Client: The target is a bacterial DUF4194 domain-containing protein: MNYPTKHYEIVQNLLNGKFILHKDEIFDIVSGNYDFYKMFFKKSFKYDLIKTSEVIYLASDNTSEKFSRNLMLVLAILVDYINLQGKDIYEELYKSYKISEIESIIKNSSYKSVCRNIVIEQLFKNDCQKRNIINYNSEYDTFQFTSAINVFLEQAKDISKMNYIEEEEGQKELI

The starting nanobody, numbered sequentially along its chain, is: DVQLQASGGGSVQAGGSLRLSCVASQNIVNKYLMGWYRQVPGSQRERVALINDGFIHYAGSVEGRFTISRDNAKNSIYLQMNNLKPEDSAVYYCRARYEDDYWGQGTQVTVSS

Predicted complex (target, then binder):
Amino acid sequence: MNYPTKHYEIVQNLLNGKFILHKDEIFDIVSGNYDFYKMFFKKSFKYDLIKTSEVIYLASDNTSEKFSRNLMLVLAILVDYINLQGKDIYEELYKSYKISEIESIIKNSSYKSVCRNIVIEQLFKNDCQKRNIINYNSEYDTFQFTSAINVFLEQAKDISKMNYIEEEEGQKELI
Amino acid sequence: DVQLQASGGGSVQAGGSLRLSCVASQNIVNKYLMGWYRQVPGSQRERVALINDGFIHYAGSVEGRFTISRDNAKNSIYLQMNNLKPEDSAVYYCRARYEDDYWGQGTQVTVSS
């Protein structure tokens, strides 16, 4: 059995939670060997390999729920902010941001208490960056979301709607 | 002050190809959300394609036919347009978006039947 080229790098990146982006060199290698890697991760780890037109990543019951929850909460606040300004989500979400801009949006939102225990710099520069959910540009001290954020975007939109509905109804906390 | 200069437009028969270029006057392509837009007289500008360091998006009407790309070393973005149709005829504009918003002057694309 011949393993695909860069097998070690592919396995390590995916097991560390990294999204393989369409621009990444290994994207075509994993895509060209999709049936092998799908079976490999399913049989070896009980993880599901997911491939979209934009990204490749692993999903499992063992995914860190705290990270995913925190990211979706912050994203929901950001989506709500963009929508309230009447701006196009693609043009606004995928522009460059400073960490301080995200912190300010949360601080000025109606939902700031939901995020009080989230360290935004750690969430983005540590957790999102290592997963290829953002690209950080140290020259300008900015970041940009990658196509990996689309995996979370529809769910974050749903959470944003639930926040509004549940606050009007009074009593439930979001996750 | 950033200037964007778009070029590469022209006339082509349906099914043909063109390659648009947009050169920035400063090194901003890796910082800004870059894009191509087009406008037919009497209509609003429509988004054709967007690109950043990890994201590419195409309008549904051009997906599979157009390819956006960037070259950070040349401070440029490109739009490869294949299998052109008469409805692709428009003035094409490049855009650089951050907190500020810069537009190129546009380049005319005309596709004849």

Consultant: Every structure and outcome here is computed, not measured.

Client: What does Y98E do? The binder's Y98, in CDR3, rests against the target's S96 and T142.

Consultant: It is predicted to be harmless, with no real change, so the starting design remains the parent. Glutamate keeps the S96 contact and loses T142, which suggests that touching T142 from here is dispensable.

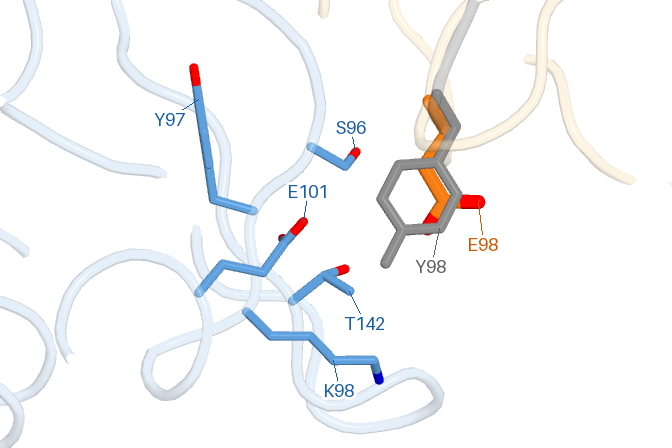
Y98E near the target's S96, K98, E101 and T142, with the old side chain gray, the new one orange and target residues blue. In every panel, a dashed line is a polar contact in that particular model; the description keeps to bonds found in a majority of the models.

Client: And F55W in CDR2? The phenylalanine lies against two helical tyrosines on the target, Y90 and Y94.

Consultant: This substitution is predicted to be helpful, and the mutant becomes the parent. Tryptophan keeps both tyrosines and also reaches the target's T146 and S147, while the backbone of the binder's D53 gains a hydrogen bond to the target's K23. The larger ring probably covers more of this surface.

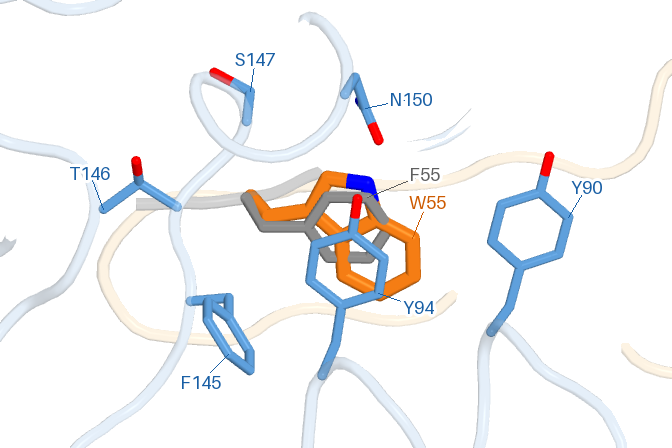
F55W with the target's Y90, Y94, T146 and S147.

Client: What about W55F together with H57N? W55 spans those four target residues, and H57, also in CDR2, touches Y90.

Consultant: The pair is predicted to be harmful. Phenylalanine gives up T146 and S147, and asparagine only grazes Y90. Undoing the tryptophan's gain could account for this, so the effect of H57N alone is unknown.

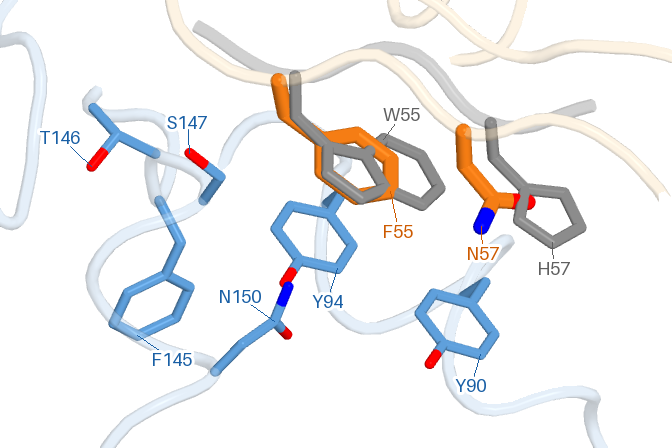
W55F and H57N with the target's Y90, Y94, T146 and S147.

Client: How does G54D fare? This CDR2 glycine forms a backbone-to-backbone hydrogen bond with the target's S147.

Consultant: It is predicted to be very harmful. Aspartate meets the target's L21, K23 and T146, even forming a salt bridge with K23, but the S147 bond disappears and the binder's D53 no longer rests against the target's N135. Glycine may allow a close approach or backbone shape that the new salt bridge cannot make up for.

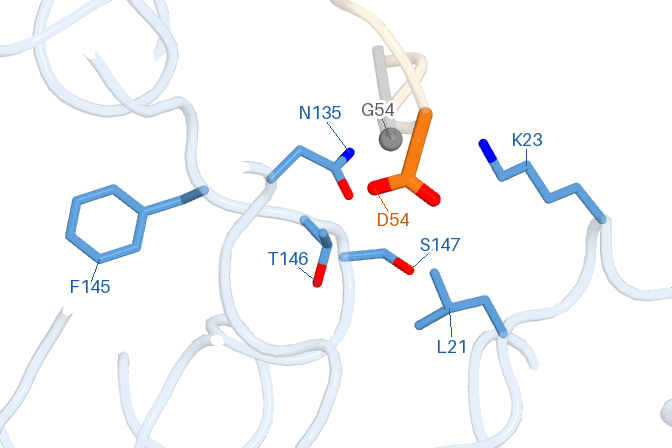
G54D with the target's L21, K23, T146 and S147.

Client: What happens with Y98F, where the tyrosine touches the target's S96 and T142?

Consultant: The prediction is that it is harmful. Phenylalanine lacks only the hydroxyl and keeps both partners, so the contacts do not explain the loss.

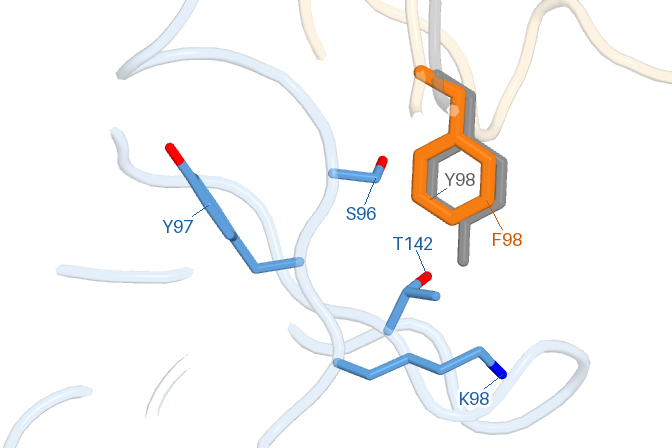
Y98F with the target's S96, Y97, K98 and T142.

Client: And H57L with Y98W? The histidine sits against the target's Y90, and the tyrosine against S96 and T142.

Consultant: Together they are predicted to be harmful. Leucine still meets Y90, and tryptophan keeps both partners while adding a hydrogen bond to the S96 backbone. Nothing in those contacts accounts for the result, and neither substitution can be singled out.

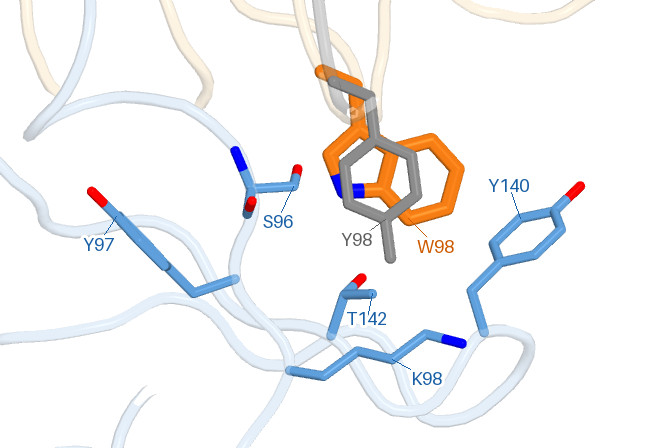
Y98W with the target's S96, Y140 and T142.

Client: What of L33V in CDR1? The leucine nestles against the target's E91, Y94 and K95.

Consultant: This one is predicted to be severely harmful. The mutant cannot be placed reliably on the target, so there are no new contacts to describe. Valine is shorter and branches next to the backbone, and it may fit poorly where leucine spans three residues.

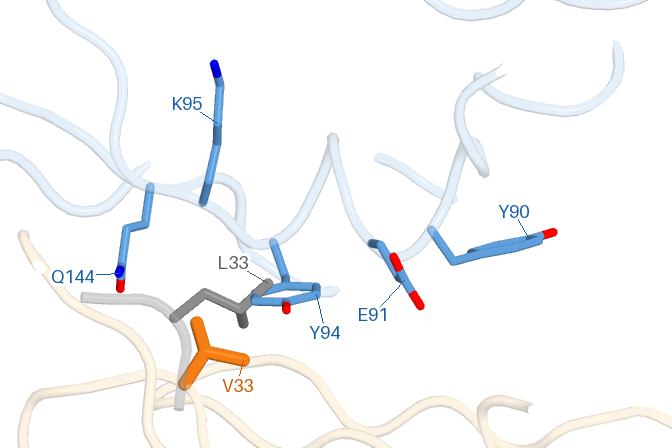
L33V with the target's E91, Y94 and K95.

Client: How about Y98Q, again replacing the ring that touches the target's S96 and T142?

Consultant: Glutamine is predicted to be harmful here. It keeps only S96. The binder's K31 gains a hydrogen bond to the target's Y140 and its R97 settles against K95, while its N27 and D53 lose backbone bonds to Y140 and K23. That rearrangement may matter, since losing T142 was tolerated with the similarly sized glutamate.

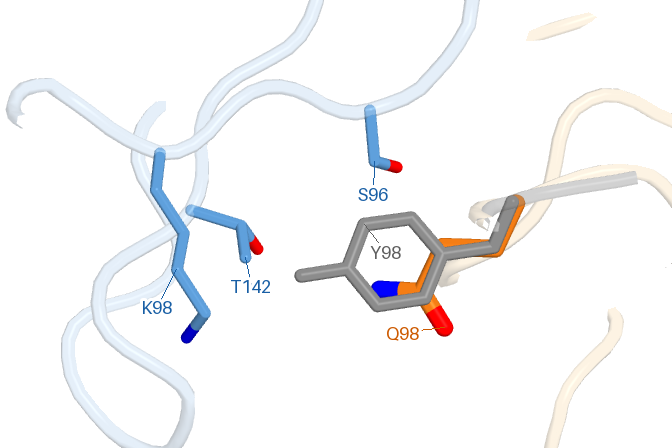
Y98Q with the target's S96, K98 and T142.

Client: What does K31L do? This CDR1 lysine leans on the target's Y140, and its backbone hydrogen-bonds to S96.

Consultant: It is predicted to be helpful and is carried forward, so the parent now has F55W and K31L. Leucine keeps both interactions, adds a backbone bond to the target's Q144 and touches T142, which the binder's Y98 lets go. A nonpolar side chain probably suits the Y140 ring and the T142 methyl group better than a charged one.

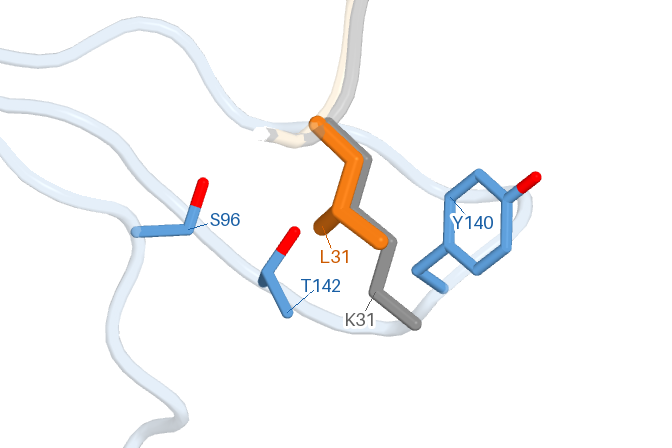
K31L with the target's S96, Y140 and T142.

Client: And H57P, at the histidine beside the target's Y90?

Consultant: Proline is predicted to be highly harmful. It makes no lasting contact with the target, and the binder's N30 loses a backbone hydrogen bond to the target's N137. Proline restricts the backbone and has no amide hydrogen, so it may distort CDR2 as well as giving up Y90.

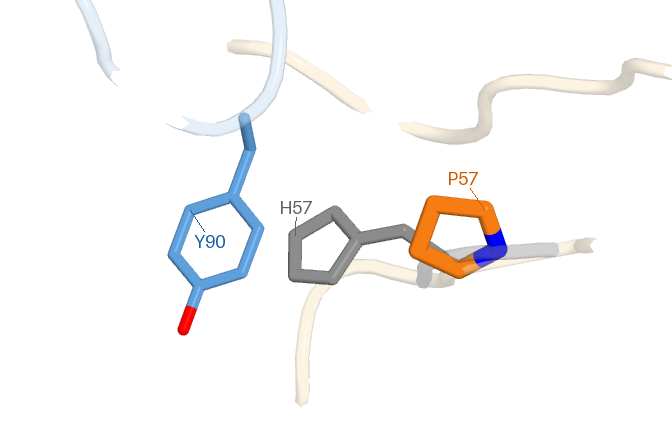
H57P with the target's Y90.

Client: What about L33V with L50I? L33 touches the target's E91, Y94 and K95, and L50, in CDR2, touches Y90 and E91.

Consultant: The combination is predicted to be very harmful, and no dependable binding arrangement emerges. L33V did the same alone in an earlier parent, so it may be the cause, and we learn little about isoleucine at 50.

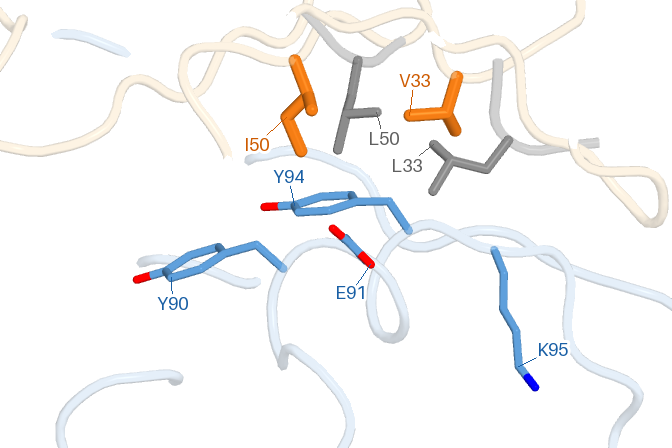
L33V and L50I with the target's Y90, E91, Y94 and K95.

Client: And L33V with Y98R? The leucine has those same three partners, while the tyrosine now touches only the target's S96.

Consultant: This mutant is also predicted to be strongly harmful. Valine reaches Y94 and K95 but misses E91, and arginine keeps S96. The binder's N30 loses its bond to N137, and its L31 leaves T142. This fits the idea that valine is too short, though arginine's share cannot be separated.

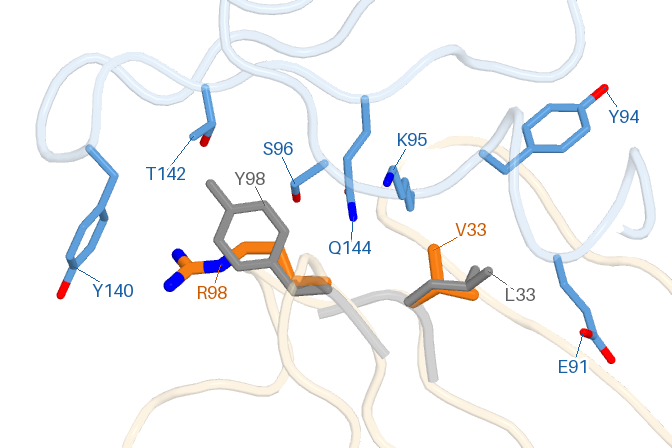
L33V and Y98R with the target's E91, Y94, K95 and S96.

Client: What does Y98G do, removing the side chain that rests on the target's S96?

Consultant: It is predicted to be harmful. Glycine only brushes the target's K95 and S96. The binder's L31 shifts from T142 to N137, and its N30 loses the N137 bond. Its Y32 gains a backbone bond to Q144, and its R97 meets K95. A side chain at 98 may help hold neighboring CDR1 in place.

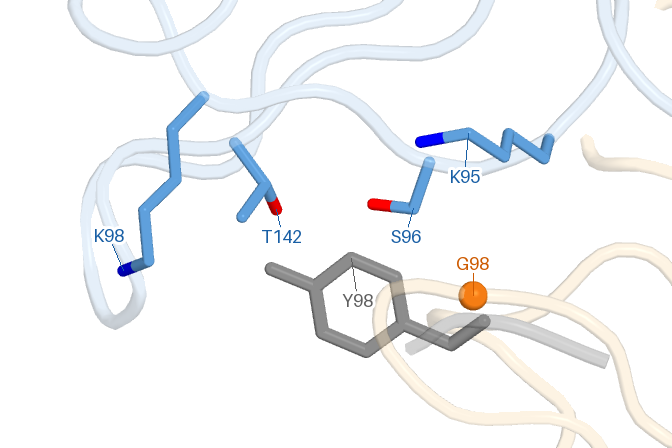
Y98G with the target's K95, S96, K98 and T142.

Client: How does W55Y compare? The tryptophan covers the target's Y90, Y94, T146 and S147.

Consultant: Tyrosine is predicted to be harmful. It retains Y94 and S147 but loses Y90 and T146. As with phenylalanine, a single ring seems too small to span the patch.

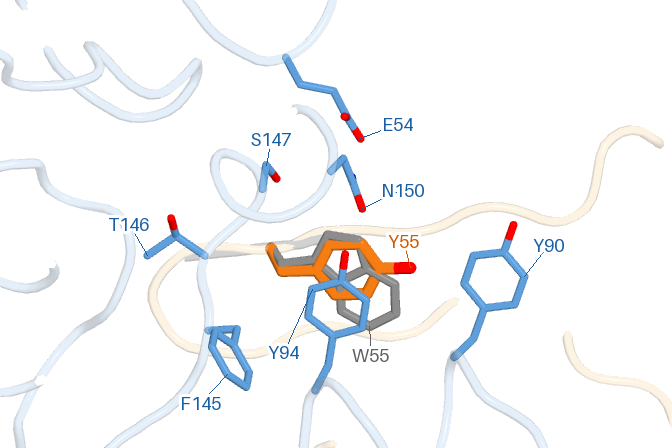
W55Y with the target's Y90, Y94, T146 and S147.

Client: What about D53W with R97I? D53, in CDR2, touches the target's N135 and bonds through its backbone to N135 and Q144. R97, in CDR3, forms a salt bridge with the target's E92 but lies near the like-charged K87.

Consultant: The pair is predicted to be helpful, and both substitutions are kept. Tryptophan lies against the target's L21, K23, N135 and T146, retaining the backbone bond to Q144 but not the one to N135. Isoleucine touches E91, with neither the salt bridge nor the repulsion. The binder's L31 loses its bond to Q144. Broader packing at 53 or relief of repulsion at 97 could explain the gain, but neither substitution appears alone.

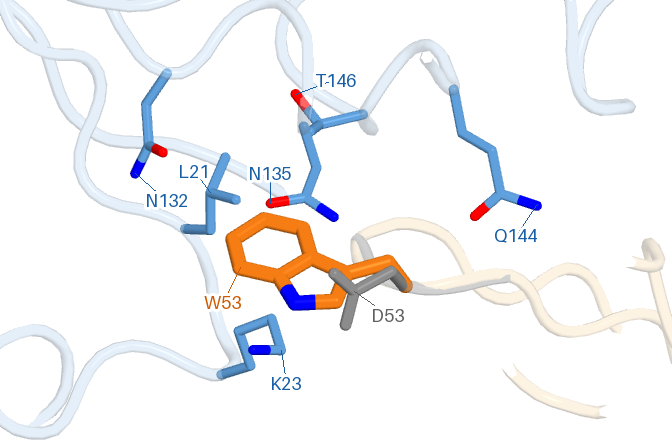
D53W with the target's L21, K23, N135, Q144 and T146.

Client: Which design is best overall?

Consultant: That mutant, carrying K31L, D53W, F55W and R97I. It is predicted to be far better than the start, with a confidently modelled interface.

Its sequence is: DVQLQASGGGSVQAGGSLRLSCVASQNIVNLYLMGWYRQVPGSQRERVALINWGWIHYAGSVEGRFTISRDNAKNSIYLQMNNLKPEDSAVYYCRAIYEDDYWGQGTQVTVSS

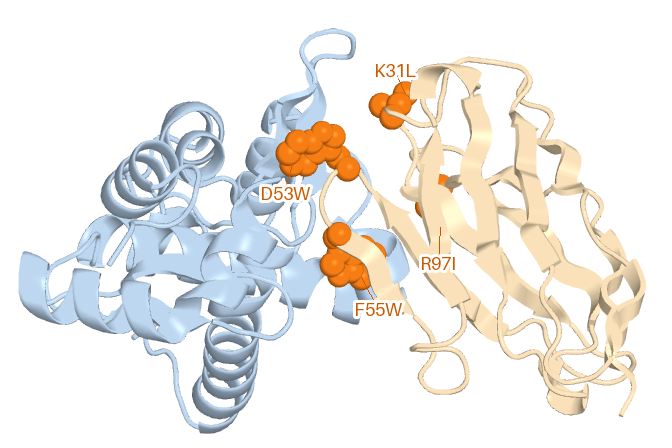
The final complex, with the target pale blue, the binder pale orange and side chains that differ from the start as orange spheres.

Client: So what does this target want from a binder?

Consultant: The predictions favor broad, largely nonpolar coverage of the target's Y90, E91 and Y94 and the patch around T146 and S147. On the binder, that means tryptophan at 55, leucine at 33, and glycine at 54 for the backbone bond to S147. They also favor leucine at 31 against the target's Y140 and T142 and, as a pair, tryptophan at 53 with isoleucine at 97.

Polar contacts accompany this packing, although substitutions never test them. The binder's R47 and R95 form salt bridges with the target's E91, R47 also pairs with D88, Y37 hydrogen-bonds to E91, and N52 bonds to the backbone of Y94 and F145.

The predictions favor keeping H57 and Y98, with glutamate the only replacement tolerated at 98, and that in the starting design. They argue against valine at 33, aspartate at 54, smaller rings at 55 and proline at 57. An added salt bridge or hydrogen bond is not enough by itself to improve predicted binding.